The site on this flavodoxin family protein from Macrococcus brunensis posed a problem of mixed chemistry. Helices carrying glutamates and glutamines adjoined a loop bearing isoleucine and tyrosine, so a binder had to cover nonpolar surface while satisfying the polar groups around it. Every structure and outcome described here was computed, and none was measured.

Target sequence: MSTLVILAHPNMKESIVNHLWKRELEQENIYVHDLYETYPDEKLDVMHEQKLIEQHDTIVFQFPFYWYSSPPLLKKWLDEVLEEGWAHGSRFSLEGKKIALAISIGDKQYNYEKTGKVTFSLDELISPYIATAIYIKAHYAGYHAMFNVASATENQITADAKELAAFIKSL

Starting nanobody: QVQLVESGGGLVQAGGSLRLSCAASGITVSDADMAWYRQDPGKQRALVARILRDGSISYDDSVKGRFTISRDNAKNTVHLQMNSLKPEDTAVYYCNAKDPDIAKMYWGQGTQVTVSS

Folding the sequences together gives this model.
């Protein structure tokens, strides 16, 4: 039961939530693979990433919700690492693995309702990640989200980080 | 089996120096990202200094210019030279090794550093 967290945040110094999430996960011996730290030139080593995936049973994508999606390097990771012949097509190297999301969201949860300003639920907006998991024959295992992070106190973030760790350990 | 064993902690007067050592077995220090963390009472472990396997070094801002991380490949050991110590440097210091090829990390048992005023 090994978990790999793939973190994509382009500026960790500006994210209290993703910083404290990473710190809590590492305190609990969950490895956080920081994409922007690993690839400051944003040039992915596809074979390295594929080897890491092969060695873990559960993959968690951790990212801030930017324009209802992920930062660019996570999208690039999906486009390049999930190659035909490895992730789909003639081979399904992620078959049977669990995929989950850890998402930090600046806005209030109320706005992600049909009557709210966003009009779409978070469940609807993350459907591309769910579709990706299905296509590569992985098991989508759900998400952990923290809303309203722009206004959150350090105590609230620390408590949420423990909930994230518990969510990951339950997978 | 990877083991990390810290030594060199103790009691020292403010302005003094200590040299922490982390002896590694089961992992080669030149093939891993090595780091020193500190843990204050009641708080989480925080990064102090890091030396990546490519030789890149980084420090927490509070220790820049006072602490030096180094690697002795022949002895498979990582050191933290701690100069100009302050009472706020009092903490348990942990050695950490991250193997980026398999995404595993390892911790030592920690060594107490106490800086008296």
């Amino acid at each position: 039961m090994s978990t790999l967290v793939i973190l994509a945040h382009p500026n960790m110094k500006e994210s209290i939530v993703n910083h404290l999430w990473k710190r809590e996960l590492e305190q609990e011996n969950i490895y956080v693979h920081d994409l922007y730290e690993t690839y400051p030139d944003e040039k992915l080593d596809v074979m390295h990433e594929q080897k890491l995936i092969e060695q873990h049973d559960t993959i968690v994508f951790q990212f801030p919700f930017y324009w209802y999606s992920s930062p660019p390097l996570l999208k690039k990771w999906l486009d390049e690492v999930l190659e035909e012949g490895w992730a789909h097509g003639s081979r399904f190297s992620l078959e049977g693995k669990k995929i989950a999301l850890a998402i930090s969201i600046g806005d209030k949860q109320y706005n992600y309702e049909k009557t709210g300003k966003v009009t779409f639920s978070l469940d609807e907006l993350i459907s591309p990640y769910i579709a990706t998991a299905i296509y590569i024959k992985a098991h989508y295992a759900g998400y952990h989200a923290m809303f309203n992070v722009a206004s959150a106190t350090e105590n609230q973030i620390t408590a949420d980080a423990k909930e994230l760790a518990a969510f990951i350990k339950s997978l | 089996q990877v083991q990390l064993v810290e030594s060199g902690g103790g009691l020292v007067q403010a302005g003094g120096s200590l040299r922490l050592s982390c002896a590694a077995s089961g992992i080669t220090v030149s093939d891993a990202d090595m780091a020193w963390y500190r843990q204050d009472p009641g708080k989480q472990r925080a990064l102090v200094a890091r030396i990546l396997r490519d030789g890149s070094i980084s420090y927490d801002d509070s220790v820049k210019g006072r602490f030096t991380i180094s690697r002795d490949n022949a002895k498979n050991t990582v050191h933290l030279q701690m100069n100009s110590l302050k009472p706020e440097d009092t903490a348990v210091y942990y050695c950490n090794a991250k193997d980026p090829d398999i995404a595993k990390m390892y911790w030592g048992q920690g060594t107490q550093v106490t800086v008296s005023s």

Residues were numbered sequentially along each chain, without antibody-specific numbering. The starting nanobody, which served as the first lead, laid its CDR3 loop across the target's Tyr31 and met a neighbouring helix with framework residues Gln44 and Arg45. All replacements were made in the nanobody.

## Mutant 1: position 104

Changing lysine 104 to isoleucine in CDR3 reduced predicted binding. The lysine had only grazed the target's Tyr31, yet the mutant could not be placed reliably on the target. So slight a contact did not explain the loss.

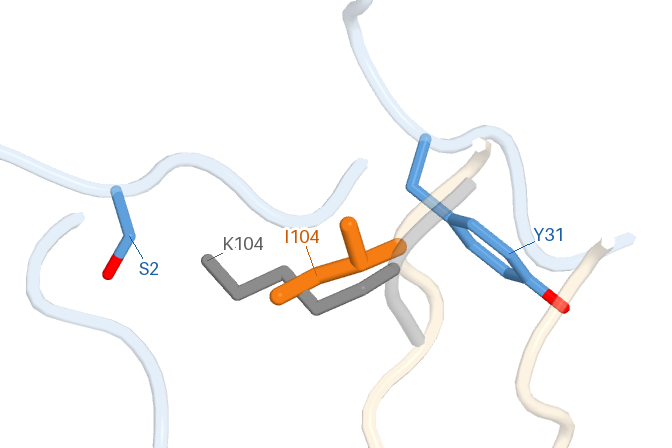
Lysine 104 to isoleucine, overlaid on the earlier pose near Ser2 and Tyr31, with the old side chain gray, the new one orange and target residues blue. These views use one predicted model apiece and draw its polar contacts as dashes; only those that persist from model to model count as bonds in the text.

## Mutant 2: positions 50 and 98

With arginine 50 to glycine in CDR2 and lysine 98 to serine in CDR3, the design ranked worse. Arg50 had formed a salt bridge with the target's Glu37, and Lys98 had paired with Glu26 while resting against Tyr31. No dependable pose emerged, plausibly because neither new residue could balance an acidic partner.

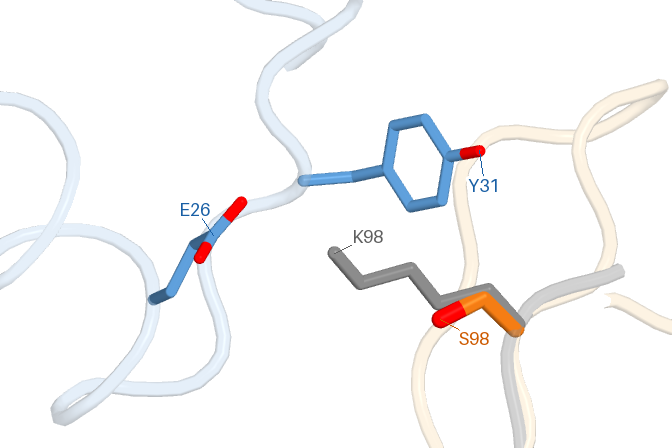
Lysine 98 to serine, overlaid on the earlier pose beside the target's Glu26 and Tyr31.

## Mutant 3: positions 50 and 103

Arginine 50 to phenylalanine, together with alanine 103 to arginine in CDR3, was predicted to bind worse, and its position was uncertain. Phenylalanine could not keep the salt bridge to the target's Glu37, while arginine brought bulk and charge where a methyl group had met Tyr31. Either could have been responsible.

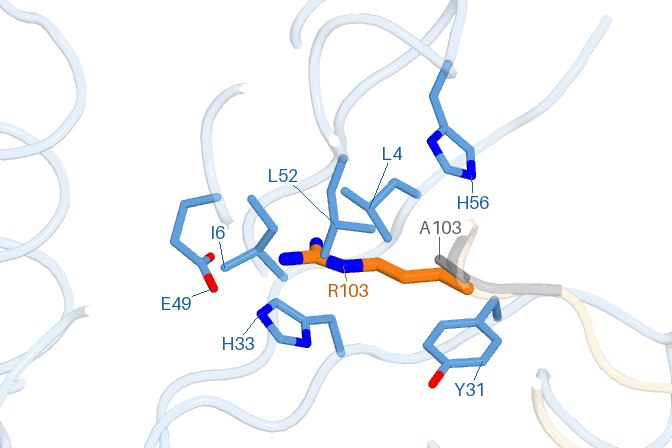
Alanine 103 to arginine, overlaid on the earlier pose among the target's Leu4, Tyr31, Leu52 and His56.

## Mutant 4: positions 102 and 103

Predicted binding fell with isoleucine 102 to valine and alanine 103 to proline. The original residues had lain against the target's Gln55 and Tyr31, respectively. Valine had less reach and proline restricted the backbone, either of which might explain the lack of a settled pose.

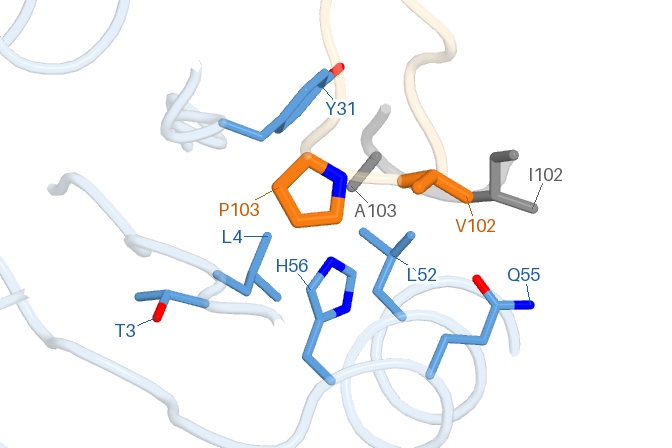
Isoleucine 102 to valine and alanine 103 to proline, overlaid on the earlier pose near the target's Tyr31 and Gln55.

## Mutant 5: positions 102 and 105

Combining isoleucine 102 to leucine with methionine 105 to leucine, both in CDR3, gave a design that ranked far better and became the current lead. Leu102 only brushed the target's Leu52, Gln55 and His56, whereas isoleucine had packed against Gln55. Leu105 kept methionine's contacts with Glu26, Asn29 and Tyr31 but no longer reached Ile30.

The framework contacts changed too. The nanobody's Gln44 exchanged a hydrogen bond to the target's Arg23 for one to the Leu20 backbone, and packed against Glu24 instead of Gln27. Its Trp107 gained a hydrogen bond to the Glu26 backbone. These shifts suggested a better seating of the whole nanobody, although the replacements' separate shares were unresolved.

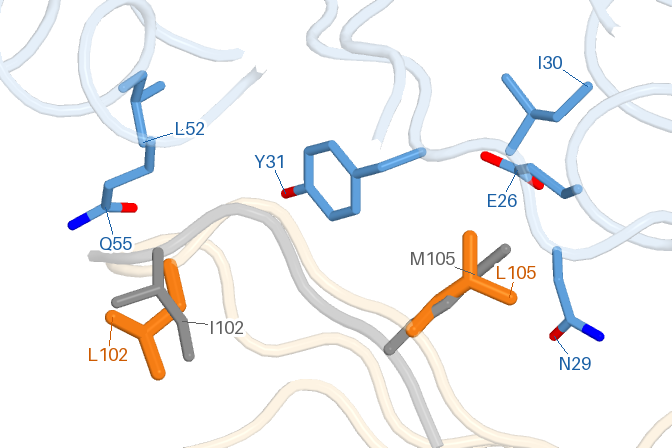
Isoleucine 102 to leucine and methionine 105 to leucine with the target's Glu26, Asn29, Tyr31 and Gln55.

## Mutant 6: positions 100 and 103

Proline 100 to arginine with alanine 103 to glycine ranked far worse. Pro100 had lightly touched the target's Tyr31, His48 and Leu52, and Ala103 had sat against Tyr31. Both replacements would be expected to loosen CDR3, perhaps explaining why no reliable complex was obtained.

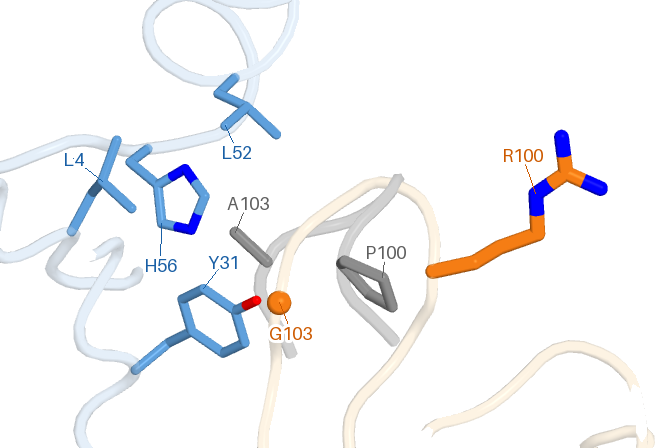
Proline 100 to arginine and alanine 103 to glycine, overlaid on the earlier pose near the target's Tyr31 and Leu52.

## Mutant 7: position 103

Alanine 103 to glycine alone was predicted to bind far worse, again without a trustworthy pose. This replacement was therefore sufficient for a large loss, presumably because it removed the methyl group facing the target's Tyr31 and freed the backbone.

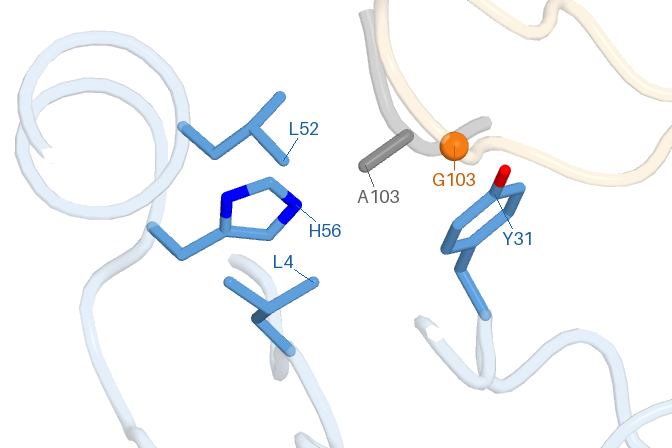
Alanine 103 to glycine, overlaid on the earlier pose near the target's Leu4, Tyr31, Leu52 and His56.

## Mutant 8: position 32

Alanine 32 to valine in CDR1 improved predicted binding and was carried forward in the current lead. Neither residue touched the target consistently, so the contacts offered no explanation. Valine may have steadied the nanobody's own loops.

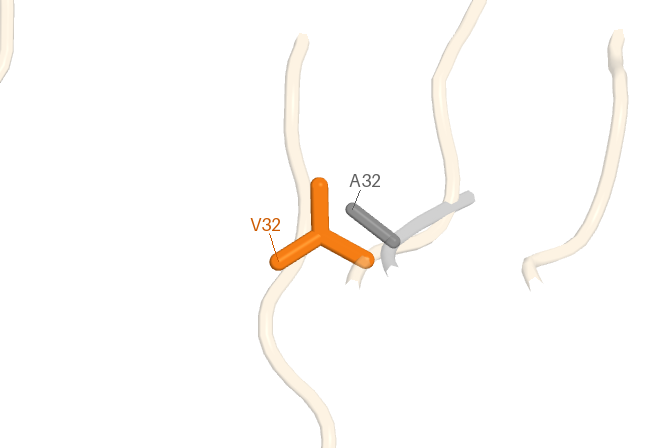
Alanine 32 to valine, with no target residue close enough to be drawn.

## Mutant 9: positions 99 and 102

The pairing of aspartate 99 to leucine with leucine 102 to histidine ranked far worse and left the binding mode undefined. Asp99 had skimmed the target's Tyr31, and Leu102 had skimmed Leu52, Gln55 and His56. Such marginal contacts hardly accounted for the result, which may instead have reflected an altered CDR3 shape.

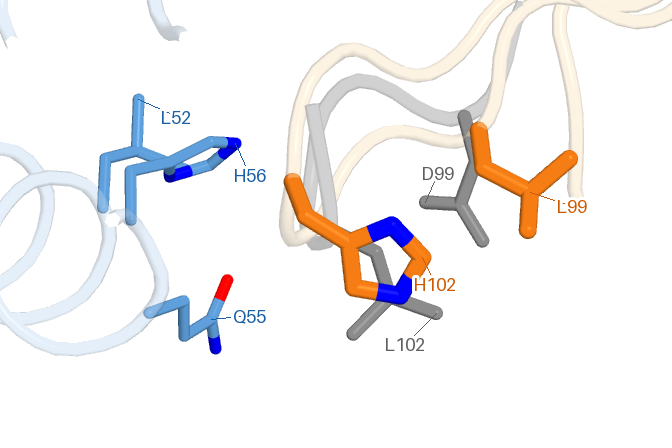
Aspartate 99 to leucine and leucine 102 to histidine, overlaid on the earlier pose near the target's Leu52, Gln55 and His56.

## Mutant 10: position 103

Alanine 103 to glycine, now in the presence of Val32, greatly reduced predicted binding. This time a pose was obtained, in which the glycine backbone hydrogen-bonded to the target's His56. However, the residue no longer packed against Tyr31, and the nanobody's Leu105 lost contact with Glu26. The new bond apparently could not repay the lost packing.

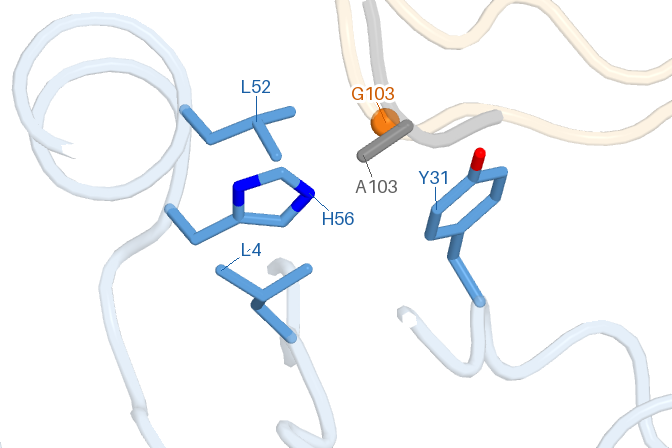
Alanine 103 to glycine beside the target's Leu4, Tyr31, Leu52 and His56.

## Mutant 11: positions 105 and 106

A design carrying leucine 105 to phenylalanine and tyrosine 106 to aspartate was predicted to bind far worse, and its placement was doubtful. Leu105 had fitted against the target's Glu26, Asn29 and Tyr31, while Tyr106 had made no lasting contact. The ring may have been too bulky, or the added acid unfavourable near a glutamate-rich surface.

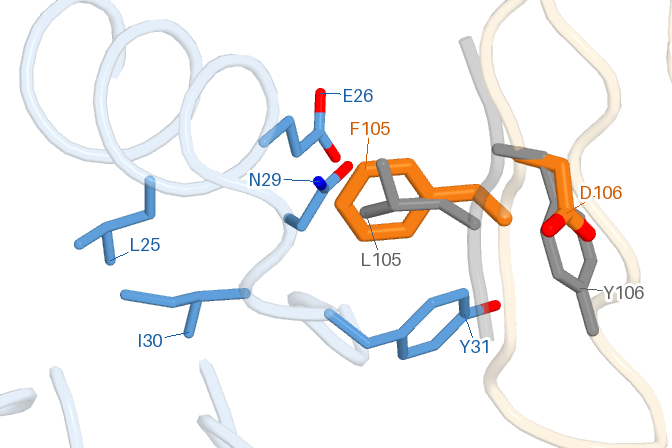
Leucine 105 to phenylalanine and tyrosine 106 to aspartate near the target's Glu26, Asn29 and Tyr31.

## Mutant 12: position 105

Reverting leucine 105 to methionine ranked worse, although methionine retained the contacts with the target's Glu26, Asn29 and Tyr31 and regained Ile30. This isolated a preference for leucine, whose branched, less flexible side chain may have fitted at a smaller entropic cost.

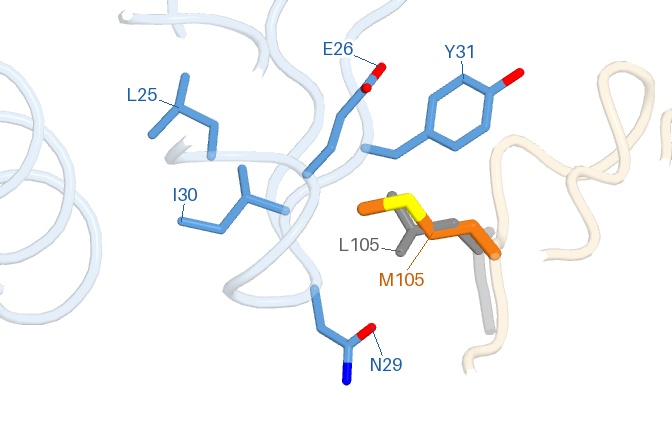
Leucine 105 to methionine against the target's Glu26, Asn29, Ile30 and Tyr31.

## Mutant 13: position 105

Predicted binding dropped sharply with leucine 105 to asparagine, and no credible pose remained. Since asparagine is close to leucine in shape, the result suggested that the patch formed by the target's Glu26, Asn29 and Tyr31 favoured a nonpolar partner despite its own polar groups.

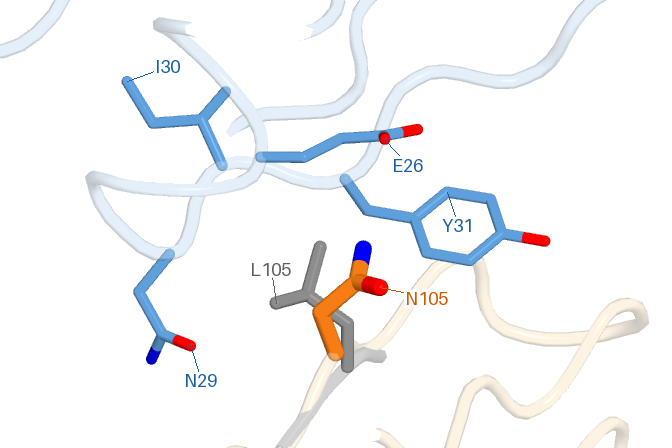
Leucine 105 to asparagine, overlaid on the earlier pose beside the target's Glu26, Asn29 and Tyr31.

## Mutant 14: positions 99 and 105

Aspartate 99 to phenylalanine plus leucine 105 to tyrosine ranked far worse, with no well-defined complex. Aromatic rings replaced both a residue at the edge of the target's Tyr31 and one packed against it. Crowding was plausible, but could not be assigned to either ring.

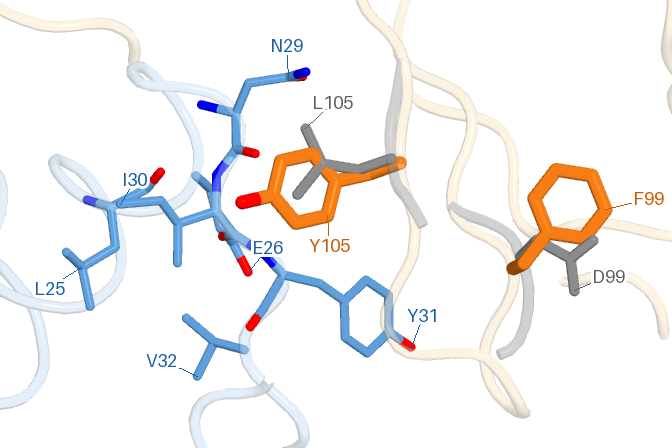
Aspartate 99 to phenylalanine and leucine 105 to tyrosine, overlaid on the earlier pose near the target's Glu26, Asn29 and Tyr31.

## Mutant 15: positions 102 and 104

Leucine 102 to arginine with lysine 104 to isoleucine was predicted to bind better, and both entered the current lead. Like their predecessors, Arg102 only grazed the target's Leu52, Gln55 and His56, and Ile104 only grazed Tyr31. Between them, however, Ala103 gained packing against Leu52 and a backbone hydrogen bond to His56, suggesting an indirect benefit through loop positioning. Ile104 alone had ranked worse in the starting design, so its effect may have depended on context, or Arg102 may have outweighed it.

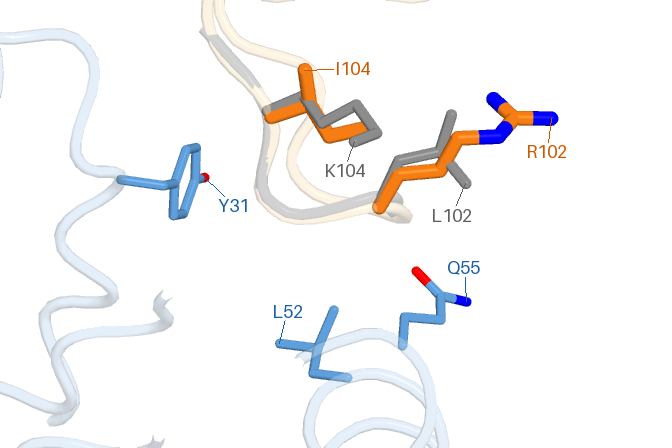
Leucine 102 to arginine and lysine 104 to isoleucine near the target's Tyr31, Leu52 and Gln55.

## Mutant 16: positions 99 and 105

Introducing aspartate 99 to valine and leucine 105 to histidine greatly reduced predicted binding and left the pose unresolved. A polar ring probably suited the target's Glu26, Asn29 and Tyr31 less well than leucine, although losing Asp99 from the edge of Tyr31 could also have contributed.

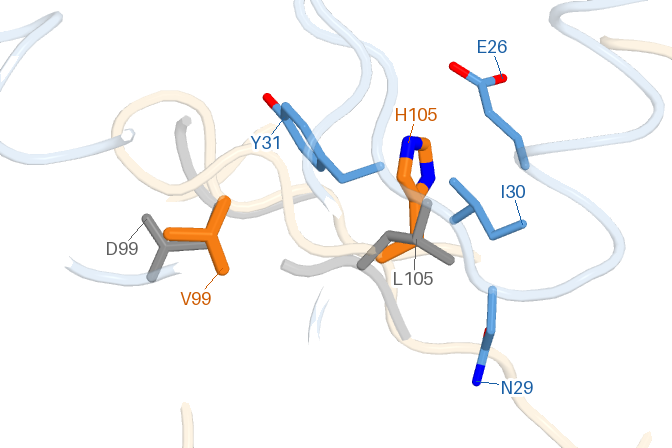
Aspartate 99 to valine and leucine 105 to histidine, overlaid on the earlier pose near the target's Glu26, Asn29 and Tyr31.

## Mutant 17: position 101

Aspartate 101 to tyrosine in CDR3 ranked far worse. Both residues made only glancing contact with the target's His48, Leu52 and Gln55, but the nanobody's Ala103 lost its packing against Leu52 and its hydrogen bond to His56. The larger side chain may have displaced the loop.

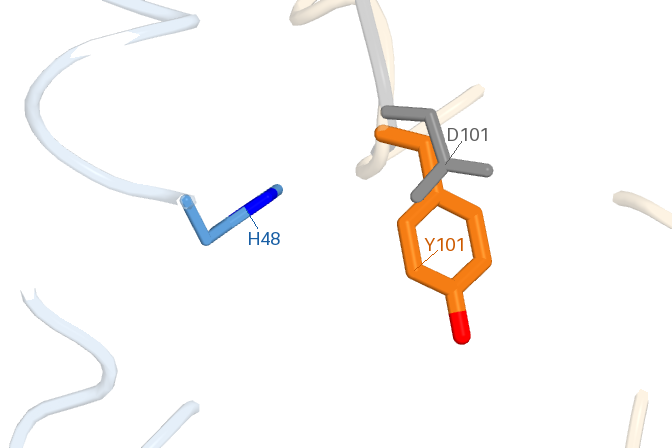
Aspartate 101 to tyrosine beside the target's His48.

## What the predictions favoured

The best design, mutant 15, carried Val32, Arg102, Ile104 and Leu105. It ranked far better than the starting nanobody, and its interface was predicted with confidence.

Final sequence: QVQLVESGGGLVQAGGSLRLSCAASGITVSDVDMAWYRQDPGKQRALVARILRDGSISYDDSVKGRFTISRDNAKNTVHLQMNSLKPEDTAVYYCNAKDPDRAILYWGQGTQVTVSS

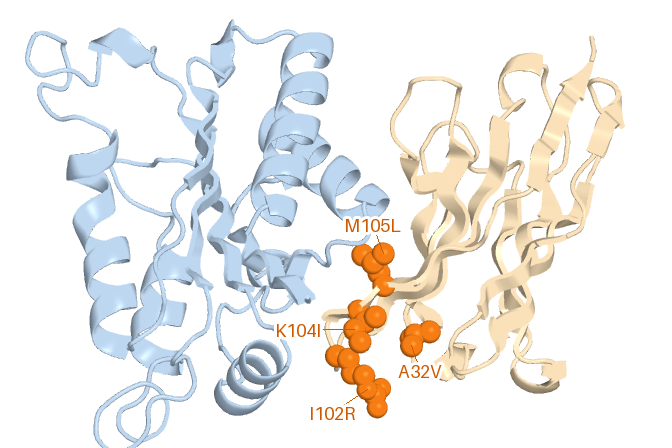
The final complex, with the target pale blue, the nanobody pale orange and side chains differing from the start as orange spheres.

The predictions favoured compact nonpolar side chains around the target's Tyr31: alanine at nanobody position 103, also meeting Leu52 and His56, and leucine at 105, also meeting Glu26 and Asn29. Positive charges at 50 and 98 paired with the target's Glu37 and Glu26, though neither was tested alone. The nanobody's Gln44, Arg45 and Trp107, never varied, supplied hydrogen bonds along the target helix from Leu20 to Gln27. Away from the main contacts, Val32 and the combination of Arg102 with Ile104 were preferred.

The clearest things to avoid were glycine at 103, asparagine at 105 and tyrosine at 101, with methionine at 105 a lesser penalty. Rings at 105, larger residues at 103 and replacements of Asp99 also accompanied reduced predicted binding, but only in combination with other changes.